# A minibinder against an archaeal phosphomevalonate dehydratase small subunit-like domain

The surface covered by this binder was a largely nonpolar patch on two target helices, bordered by strands that supply aromatic and positively charged side chains. The target was a phosphomevalonate dehydratase small subunit-like domain-containing protein from a Thermoprotei archaeon, and the binder was a helical protein of 94 residues. All structures and binding effects described here were computed, and none was measured.

Target sequence: MTLVFKARRVFGKDAEGVALISTPLSPLGDIDPESGVVKARDSPAYGERLAGRVLVMRYMKGSTVGTYVLYALGRRGAAPRAIVVERPDPVLVSGCVLGGITLAYGVEQGFFEVVRSGMRIRVSVSTQSVSILDF

Starting binder sequence: GRKALKELQKKYEEAKKKVEETEKGWKEPTALKNALNVLQEAAKLVLEVVEEIITEKQKGTPEGEEIAKELYELLDKLKKLIPRIFELIFKIMQ

Predicted complex (target, then binder):
Amino acid sequence: MTLVFKARRVFGKDAEGVALISTPLSPLGDIDPESGVVKARDSPAYGERLAGRVLVMRYMKGSTVGTYVLYALGRRGAAPRAIVVERPDPVLVSGCVLGGITLAYGVEQGFFEVVRSGMRIRVSVSTQSVSILDF
Amino acid sequence: GRKALKELQKKYEEAKKKVEETEKGWKEPTALKNALNVLQEAAKLVLEVVEEIITEKQKGTPEGEEIAKELYELLDKLKKLIPRIFELIFKIMQ
Repeated sequence: MTLVFKARRVFGKDAEGVALISTPLSPLGDIDPESGVVKARDSPAYGERLAGRVLVMRYMKGSTVGTYVLYALGRRGAAPRAIVVERPDPVLVSGCVLGGITLAYGVEQGFFEVVRSGMRIRVSVSTQSVSILDF
Repeated sequence: GRKALKELQKKYEEAKKKVEETEKGWKEPTALKNALNVLQEAAKLVLEVVEEIITEKQKGTPEGEEIAKELYELLDKLKKLIPRIFELIFKIMQ
């Protein structure tokens, strides 16, 4: 069974990957820019590699330098396949654009209430939605 | 529409000019502040361009698709400008 949630915006390419749930991350300090490993000790994603995953967090925090970290991750093949957030910010959007990371923002609250790490997630540009597959 | 596209293009040219001016004056006491301010402007502009691309494509019209293509071209310019700003910041801080 597939659960479908609307997004205000989905930008990038259609993407599919395994969900990695995190507390809000600051790319500068919470993510290793070379490896893409989460360094935020208080996050359930601590120690996890972002590459190929669908990173789920309510929002991103930190300074405008975070754009560079996301850009660097993309260049190194260490970036997540997609990022799903409740609320956007210019640093996140610009970093995803530069890093080639599909971004879904303004996603319905219900998604964040039911999604768990390990679930398969599809992010669709054409339908402007985020889906939990095989729920 | 075309009015929003032209406004965004103007904002890009203004940001690019600020980058060029800061590059010339990279030794000035205000250079770091100026570079960080224009980085914020450019990041905000990326968001505005992305929002407008989606708006124009959702219209489903040939005109909307043409405007979206021009907005993608603008986005490509921003993709080049932002790394240039980071290089400037690194130069100022060394």

In the starting model, the binder's second helix ran from the target's Thr64, over Pro90, Val93, Ser94 and Val97, to the strand residues Arg9, Phe11 and Tyr105. Its third helix lay alongside, covering the target's Phe11, Val97, Leu98, Thr67 and Tyr68. Each step changed one binder residue in the working design, meaning the best design up to that point, and was compared with it.

## Step 1: L47D

Once L47D was made, the predicted interaction with the target was undermined. Leu47, on the binder's second helix, had rested against the target's Pro90 and Val93, whereas the aspartate variant could not be placed reliably. Neither target side chain can compensate a charge, so covering a carboxylate there was probably costly. The starting sequence remained the working design.

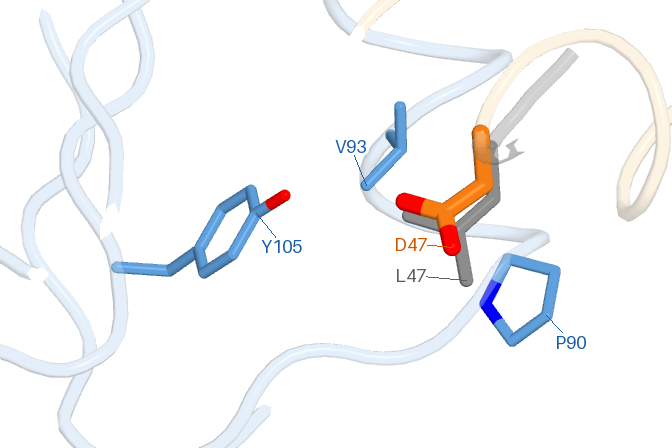
L47D beside the target's Pro90, Val93 and Tyr105, with the old side chain in gray, the new one in orange and target residues in blue. These views use one predicted model apiece and draw its polar contacts as dashes; the description keeps to bonds found in a majority of the models.

## Step 2: V50K

Following V50K, the target was predicted to be bound worse than by the working design. The binder's Val50, about a turn further along the second helix, had sat against the target's Phe11 and Val93. With lysine, the arrangement of the complex became uncertain. A long, charged side chain likely fitted poorly where a compact hydrocarbon had been, and the change was dropped.

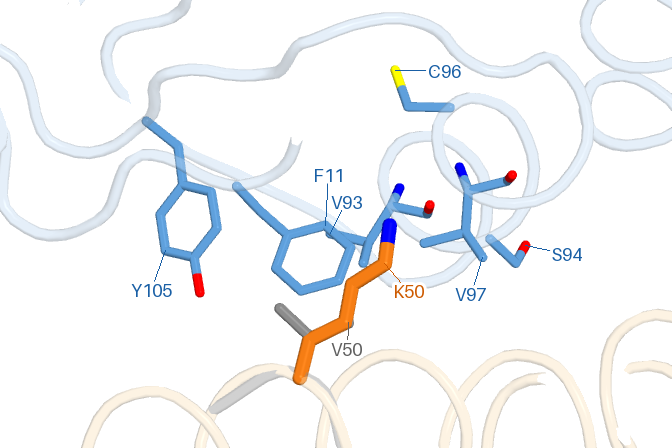
V50K laid onto the earlier design's pose, near the target's Phe11, Val93, Ser94, Val97 and Tyr105.

## Step 3: E51F

Evaluating E51F gave poorer predicted binding to the target. Glu51, on the binder's second helix, had packed against the target's Arg9 and Tyr105, forming a salt bridge with the first and a hydrogen bond with the second. Phenylalanine can make neither bond, which may be why no dependable model of the complex emerged. Glutamate stayed.

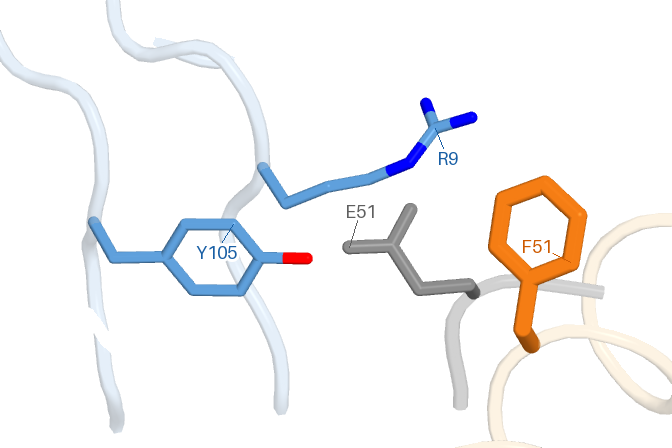
E51F with the target's Arg9 and Tyr105.

## Step 4: V50F

With V50F, the binder was expected to bind the target worse. Phenylalanine preserved the nonpolar character that the binder's Val50 had offered the target's Phe11 and Val93, yet the variant had no clear binding position. Charge was therefore not the only possible problem at this site, and the ring may have needed more room than there was. Valine was retained.

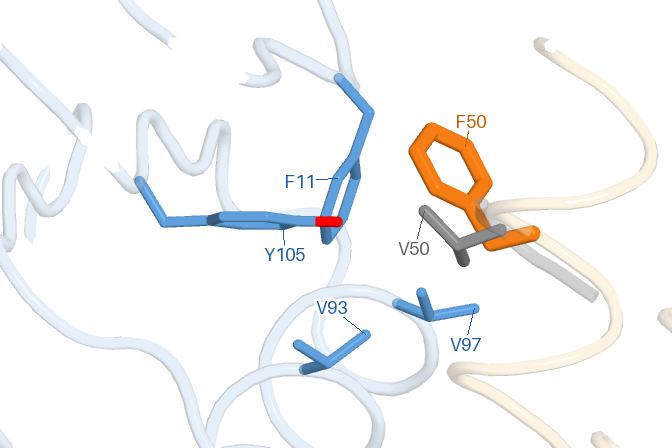
V50F among the target's Phe11, Val93, Val97 and Tyr105.

## Step 5: L75A

Against the target, the L75A variant performed worse than the working design in the predictions. Leu75, on the binder's third helix, had spanned the target's Phe11 and Val97, linking the strand and helical parts of the patch. The alanine variant's placement was doubtful. Alanine suits a helix well, but its methyl group was probably too short to reach both partners, and the change was not kept.

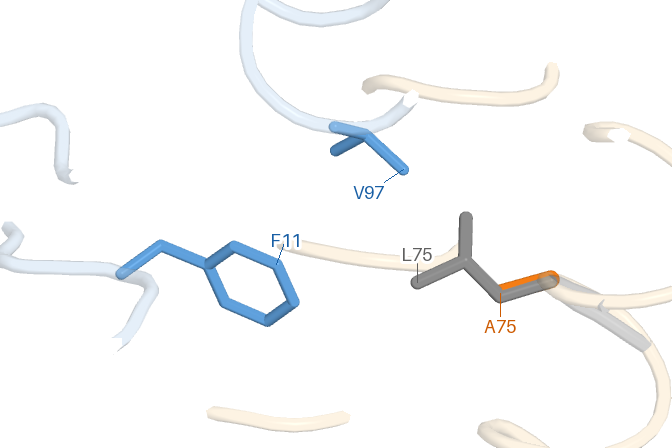
L75A superimposed on the earlier design's pose, with the target's Phe11 and Val97.

## Step 6: L47I

Binding was computed for L47I, and the change hurt it. Isoleucine has the same volume as the binder's Leu47 and is similarly nonpolar, but the contacts with the target's Pro90 and Val93 gave way to an unresolved interface. Because isoleucine branches next to the backbone, it may have put its bulk in the wrong place to cover those residues. Leucine remained in the working design.

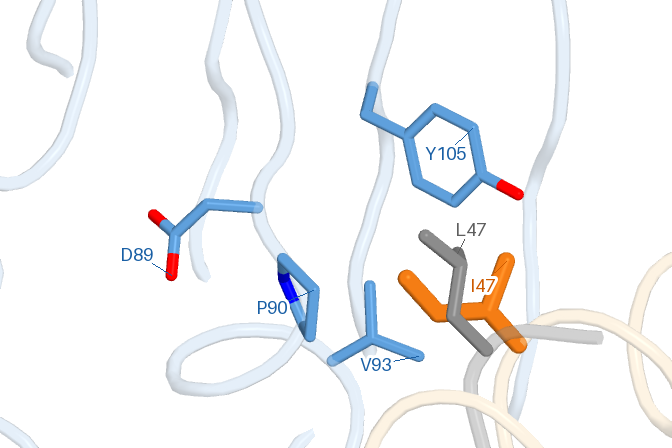
L47I next to the target's Asp89, Pro90, Val93 and Tyr105.

## Step 7: P83A

Once P83A was made, the modelled interaction weakened. Pro83, within the binder's third helix, had touched the target's Leu98, and the alanine variant lacked a trustworthy pose. Replacing a proline usually stabilizes a helix. Here the ring may have supplied useful packing, or a bend that fitted the helix to the target, though the contacts could not distinguish these explanations. Proline was kept.

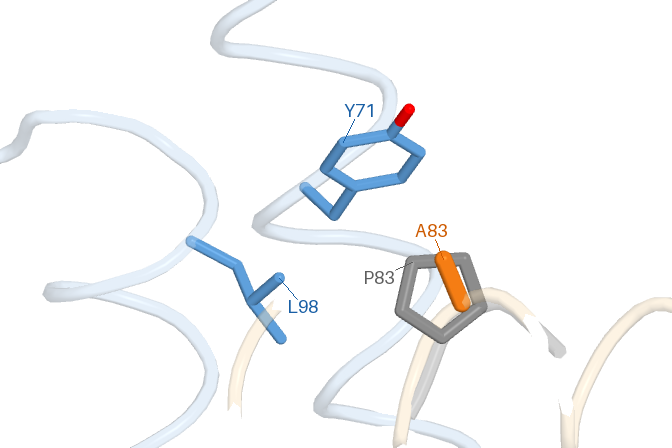
P83A with the target's Tyr71 and Leu98.

## Step 8: E51W

Following E51W, predicted binding fell below that of the working design. The binder's Glu51 had bonded to the target's Arg9 and Tyr105, but with tryptophan it was unclear how the two proteins would meet. An indole ring can stack on arginine, yet that possibility apparently did not make up for the missing carboxylate. The change was discarded.

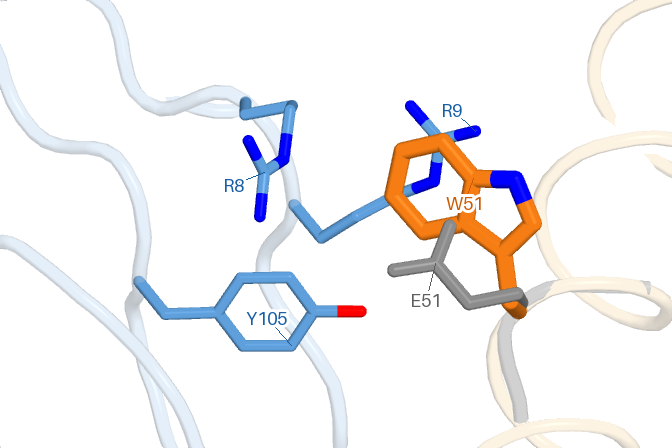
E51W overlaid on the earlier design's pose, beside the target's Arg8, Arg9 and Tyr105.

## Step 9: L75Y

Evaluating L75Y pointed to weaker predicted binding. The binder's Leu75 had packed on the target's Phe11 and Val97, and tyrosine left no reliable complex to inspect. Its rigid ring and polar hydroxyl may have been hard to accommodate against those nonpolar residues. Together with the alanine result, this suggested a preference for a medium-sized aliphatic side chain, and leucine stayed.

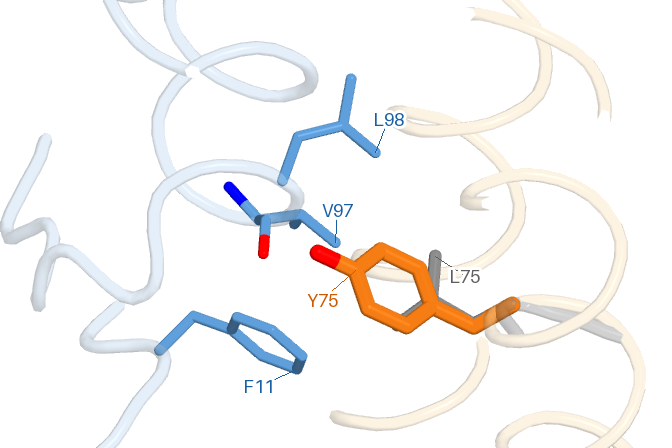
L75Y placed on the earlier design's pose, near the target's Phe11, Val97 and Leu98.

## Step 10: V46L

With V46L, the binder was predicted to bind the target about equally well. Val46, on the binder's second helix, had packed against the target's Val93, Ser94 and Val97, and leucine met the same residues. The site seemed to accept the extra carbon without offering it a new partner. With no clear gain, the working design kept valine.

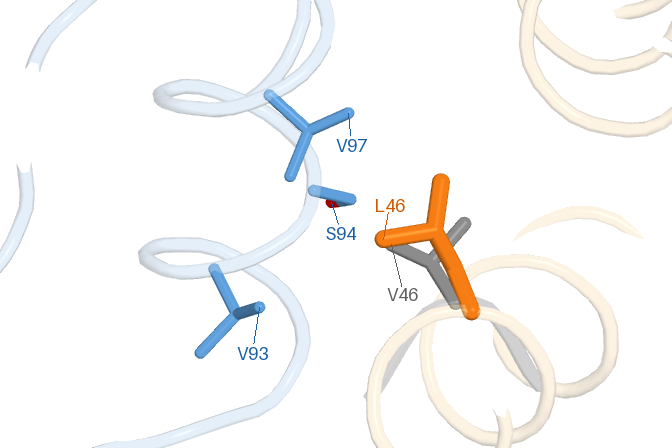
V46L against the target's Val93, Ser94 and Val97.

## Step 11: E51Y

The E51Y variant fared worse against the target than the working design, according to the calculation. Tyrosine has a hydroxyl that might have replaced the hydrogen bond from the binder's Glu51 to the target's Tyr105, but it has no charge to pair with Arg9. The variant's position on the target was uncertain. A polar group on a ring appeared to be an inadequate substitute, so glutamate remained.

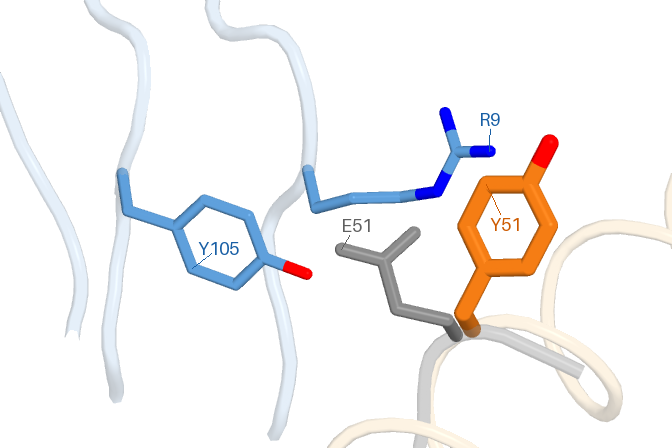
E51Y alongside the target's Arg9 and Tyr105.

## Step 12: V50A

Binding was evaluated for V50A, and the change was predicted to hurt. It removed two methyl groups from the binder side chain facing the target's Phe11 and Val93, and the variant did not settle into a convincing pose. Since lysine and phenylalanine had also lost ground, the site probably needed a nonpolar residue close to valine in size. The working design was unchanged.

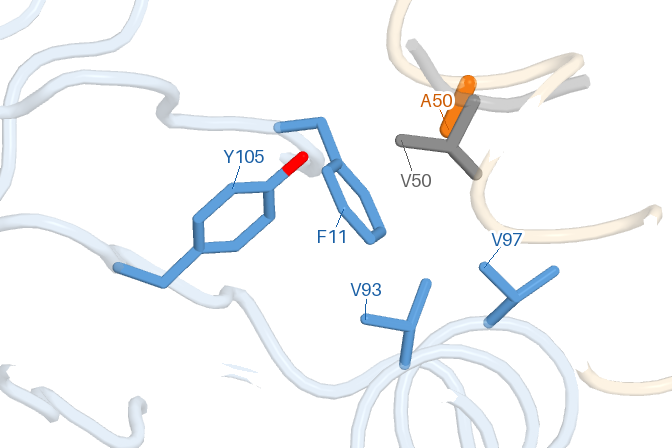
V50A surrounded by the target's Phe11, Val93, Val97 and Tyr105.

## Step 13: E51K

Once E51K was made, the computed interaction with the target suffered. The change reversed the charge of the binder residue that had paired with the target's Arg9 and hydrogen-bonded to Tyr105, and no well-defined complex resulted. Repulsion from the arginine may have contributed, although the neutral replacements suggested that losing the carboxylate was damaging enough. Lysine was not adopted.

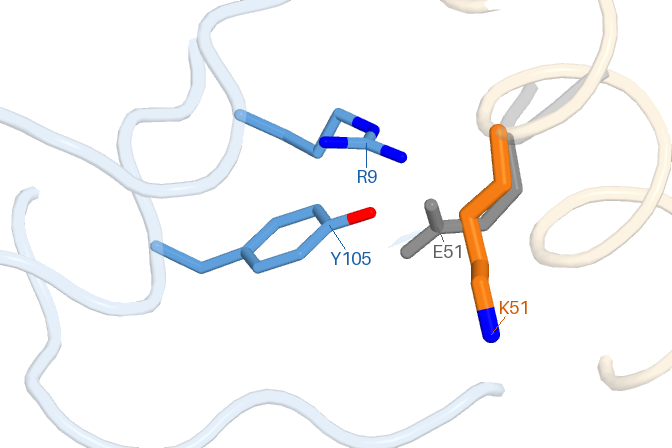
E51K facing the target's Arg9 and Tyr105.

## Step 14: V46N

Following V46N, the target was expected to be bound less well. Asparagine put an amide where the binder's Val46 had met the target's Val93, Ser94 and Val97, and the binding arrangement became doubtful. Although serine could in principle bond to an amide, the two target valines probably made the site too nonpolar for it. The change was set aside.

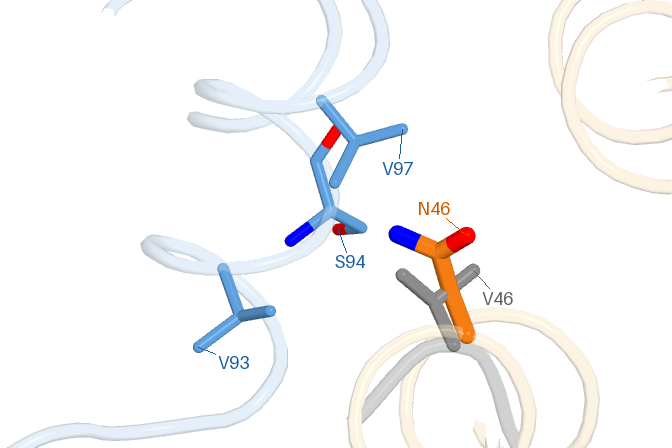
V46N laid over the earlier design's pose, with the target's Val93, Ser94 and Val97.

## Step 15: A43L

Evaluating A43L gave better predicted binding to the target. Ala43, on the binder's second helix, had touched only the target's Pro90. Leucine kept that contact, reached Thr64, Thr67 and Val91, and made a hydrogen bond through its backbone to the target's Ser94. The binder's Leu39 lost its contact with Thr64.

The longer side chain appeared to fill space between the two target helices that alanine had left empty, outweighing that loss. The A43L variant became the working design.

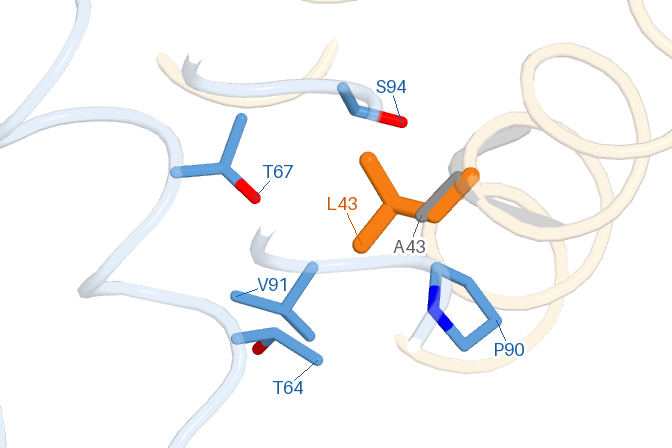
A43L among the target's Thr64, Thr67, Pro90, Val91 and Ser94.

## Step 16: I53L

With I53L added, the binder was predicted to bind the target far better. In the working design, Ile53 on the binder's second helix had packed on the target's Phe11, while leucine only grazed that ring. The contacts thus did not explain the gain. Leucine generally favors helices more than isoleucine does, so an effect on the binder's own structure was possible but unproven. I53L was carried forward with A43L.

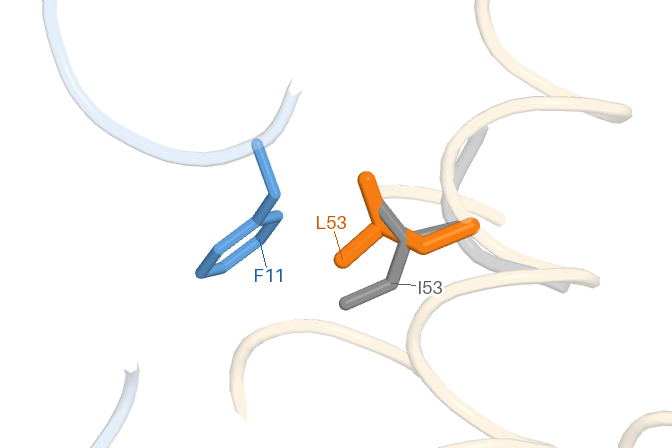
I53L beside the target's Phe11.

## Step 17: E51M

Against the target, the E51M variant was predicted to perform far worse than the working design. By then, the binder's Glu51 formed salt bridges with both Arg8 and Arg9 of the target, as well as its hydrogen bond to Tyr105. The methionine variant could not be positioned with any certainty. Methionine is flexible and close to glutamate in length, which strengthened the inference that the carboxylate itself mattered. Glutamate was retained.

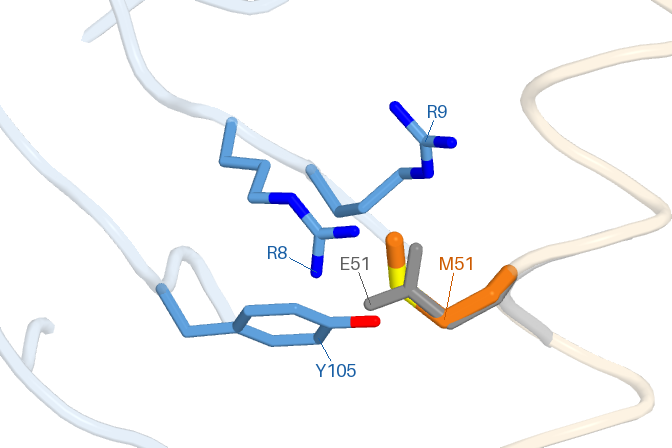
E51M set onto the earlier design's pose, near the target's Arg8, Arg9 and Tyr105.

## Step 18: V46I

Binding was computed for V46I, and the change hurt it badly. The binder's Val46 packed on the target's Ser94 and Val97 in the working design, while isoleucine yielded no credible pose. The contacts did not explain so large an effect from one added carbon. Leucine had been tolerated, but before A43L and I53L, so either side-chain shape or the altered surroundings could have been responsible. Valine stayed.

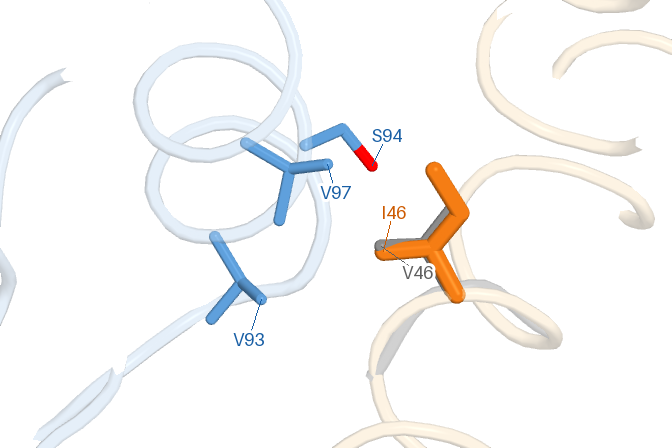
V46I next to the target's Val93, Ser94 and Val97.

## Step 19: L47F

Once L47F was made, the predicted interaction with the target was greatly strengthened. The binder's Leu47 had contacted the target's Pro90 and Val93. Phenylalanine kept both and extended to the loop residues Pro88 and Asp89 and to Tyr105.

A broad, flat ring suits proline and aromatic neighbors, and it probably covered this hollow more fully. That reading also fitted the losses with aspartate and isoleucine, neither of which offers such a surface, although both had been tried in the starting sequence. L47F joined the working design.

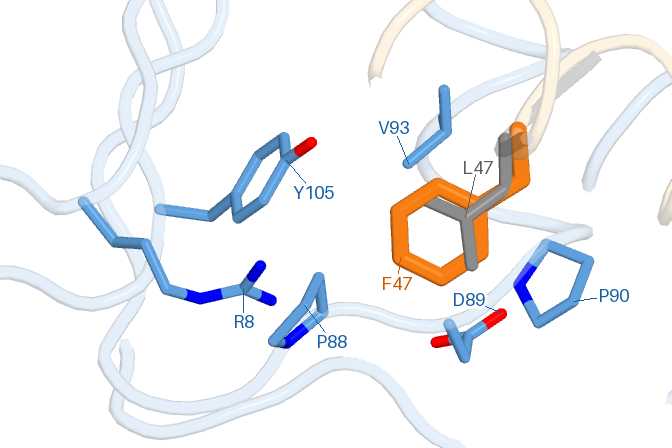
L47F with the target's Arg8, Pro88, Asp89, Pro90, Val93 and Tyr105.

## The design with A43L, I53L and L47F

The best design overall carried these three changes, all on the second helix. Its predicted binding was far better than that of the starting design, and its interface was modelled with confidence.

Final binder sequence: GRKALKELQKKYEEAKKKVEETEKGWKEPTALKNALNVLQEALKLVFEVVEELITEKQKGTPEGEEIAKELYELLDKLKKLIPRIFELIFKIMQ

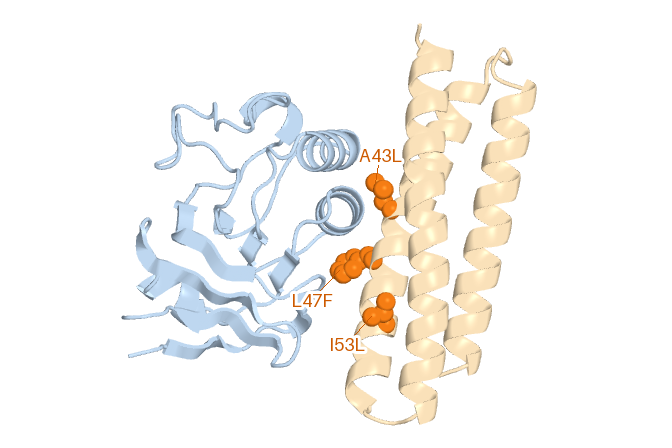
The whole final complex, with the target in pale blue, the binder in pale orange and the side chains that differ from the start as orange spheres.

## What this target wants from a binder

The predictions favored nonpolar side chains matched in size and shape to each site. Two binder positions rewarded extra bulk: leucine at 43, reaching the target's Thr64, Thr67, Pro90 and Val91, and phenylalanine at 47, lying between the target's Pro88–Pro90 stretch, Val93 and Tyr105. Leucine was also strongly favored over isoleucine at binder position 53, for reasons the contacts left open.

Around the target's Phe11, Val93 and Val97, the models preferred the binder's existing Val46, Val50 and Leu75, with leucine an even trade at 46 in the starting design. The binder's Pro83, against the target's Leu98, did better than alanine. The binder's Phe86 and Phe90 covered the target's Tyr68, but their contribution was never tested.

At the charged edge, the predictions consistently favored the binder's Glu51, paired with the target's Arg8, Arg9 and Tyr105, over aromatic, positive or methionine replacements. They also argued against polar or charged side chains at binder positions 46, 47 and 50, against shrinking or aromatic substitutions at 50 and 75, and against treating isoleucine as interchangeable with valine at 46 or leucine at 47.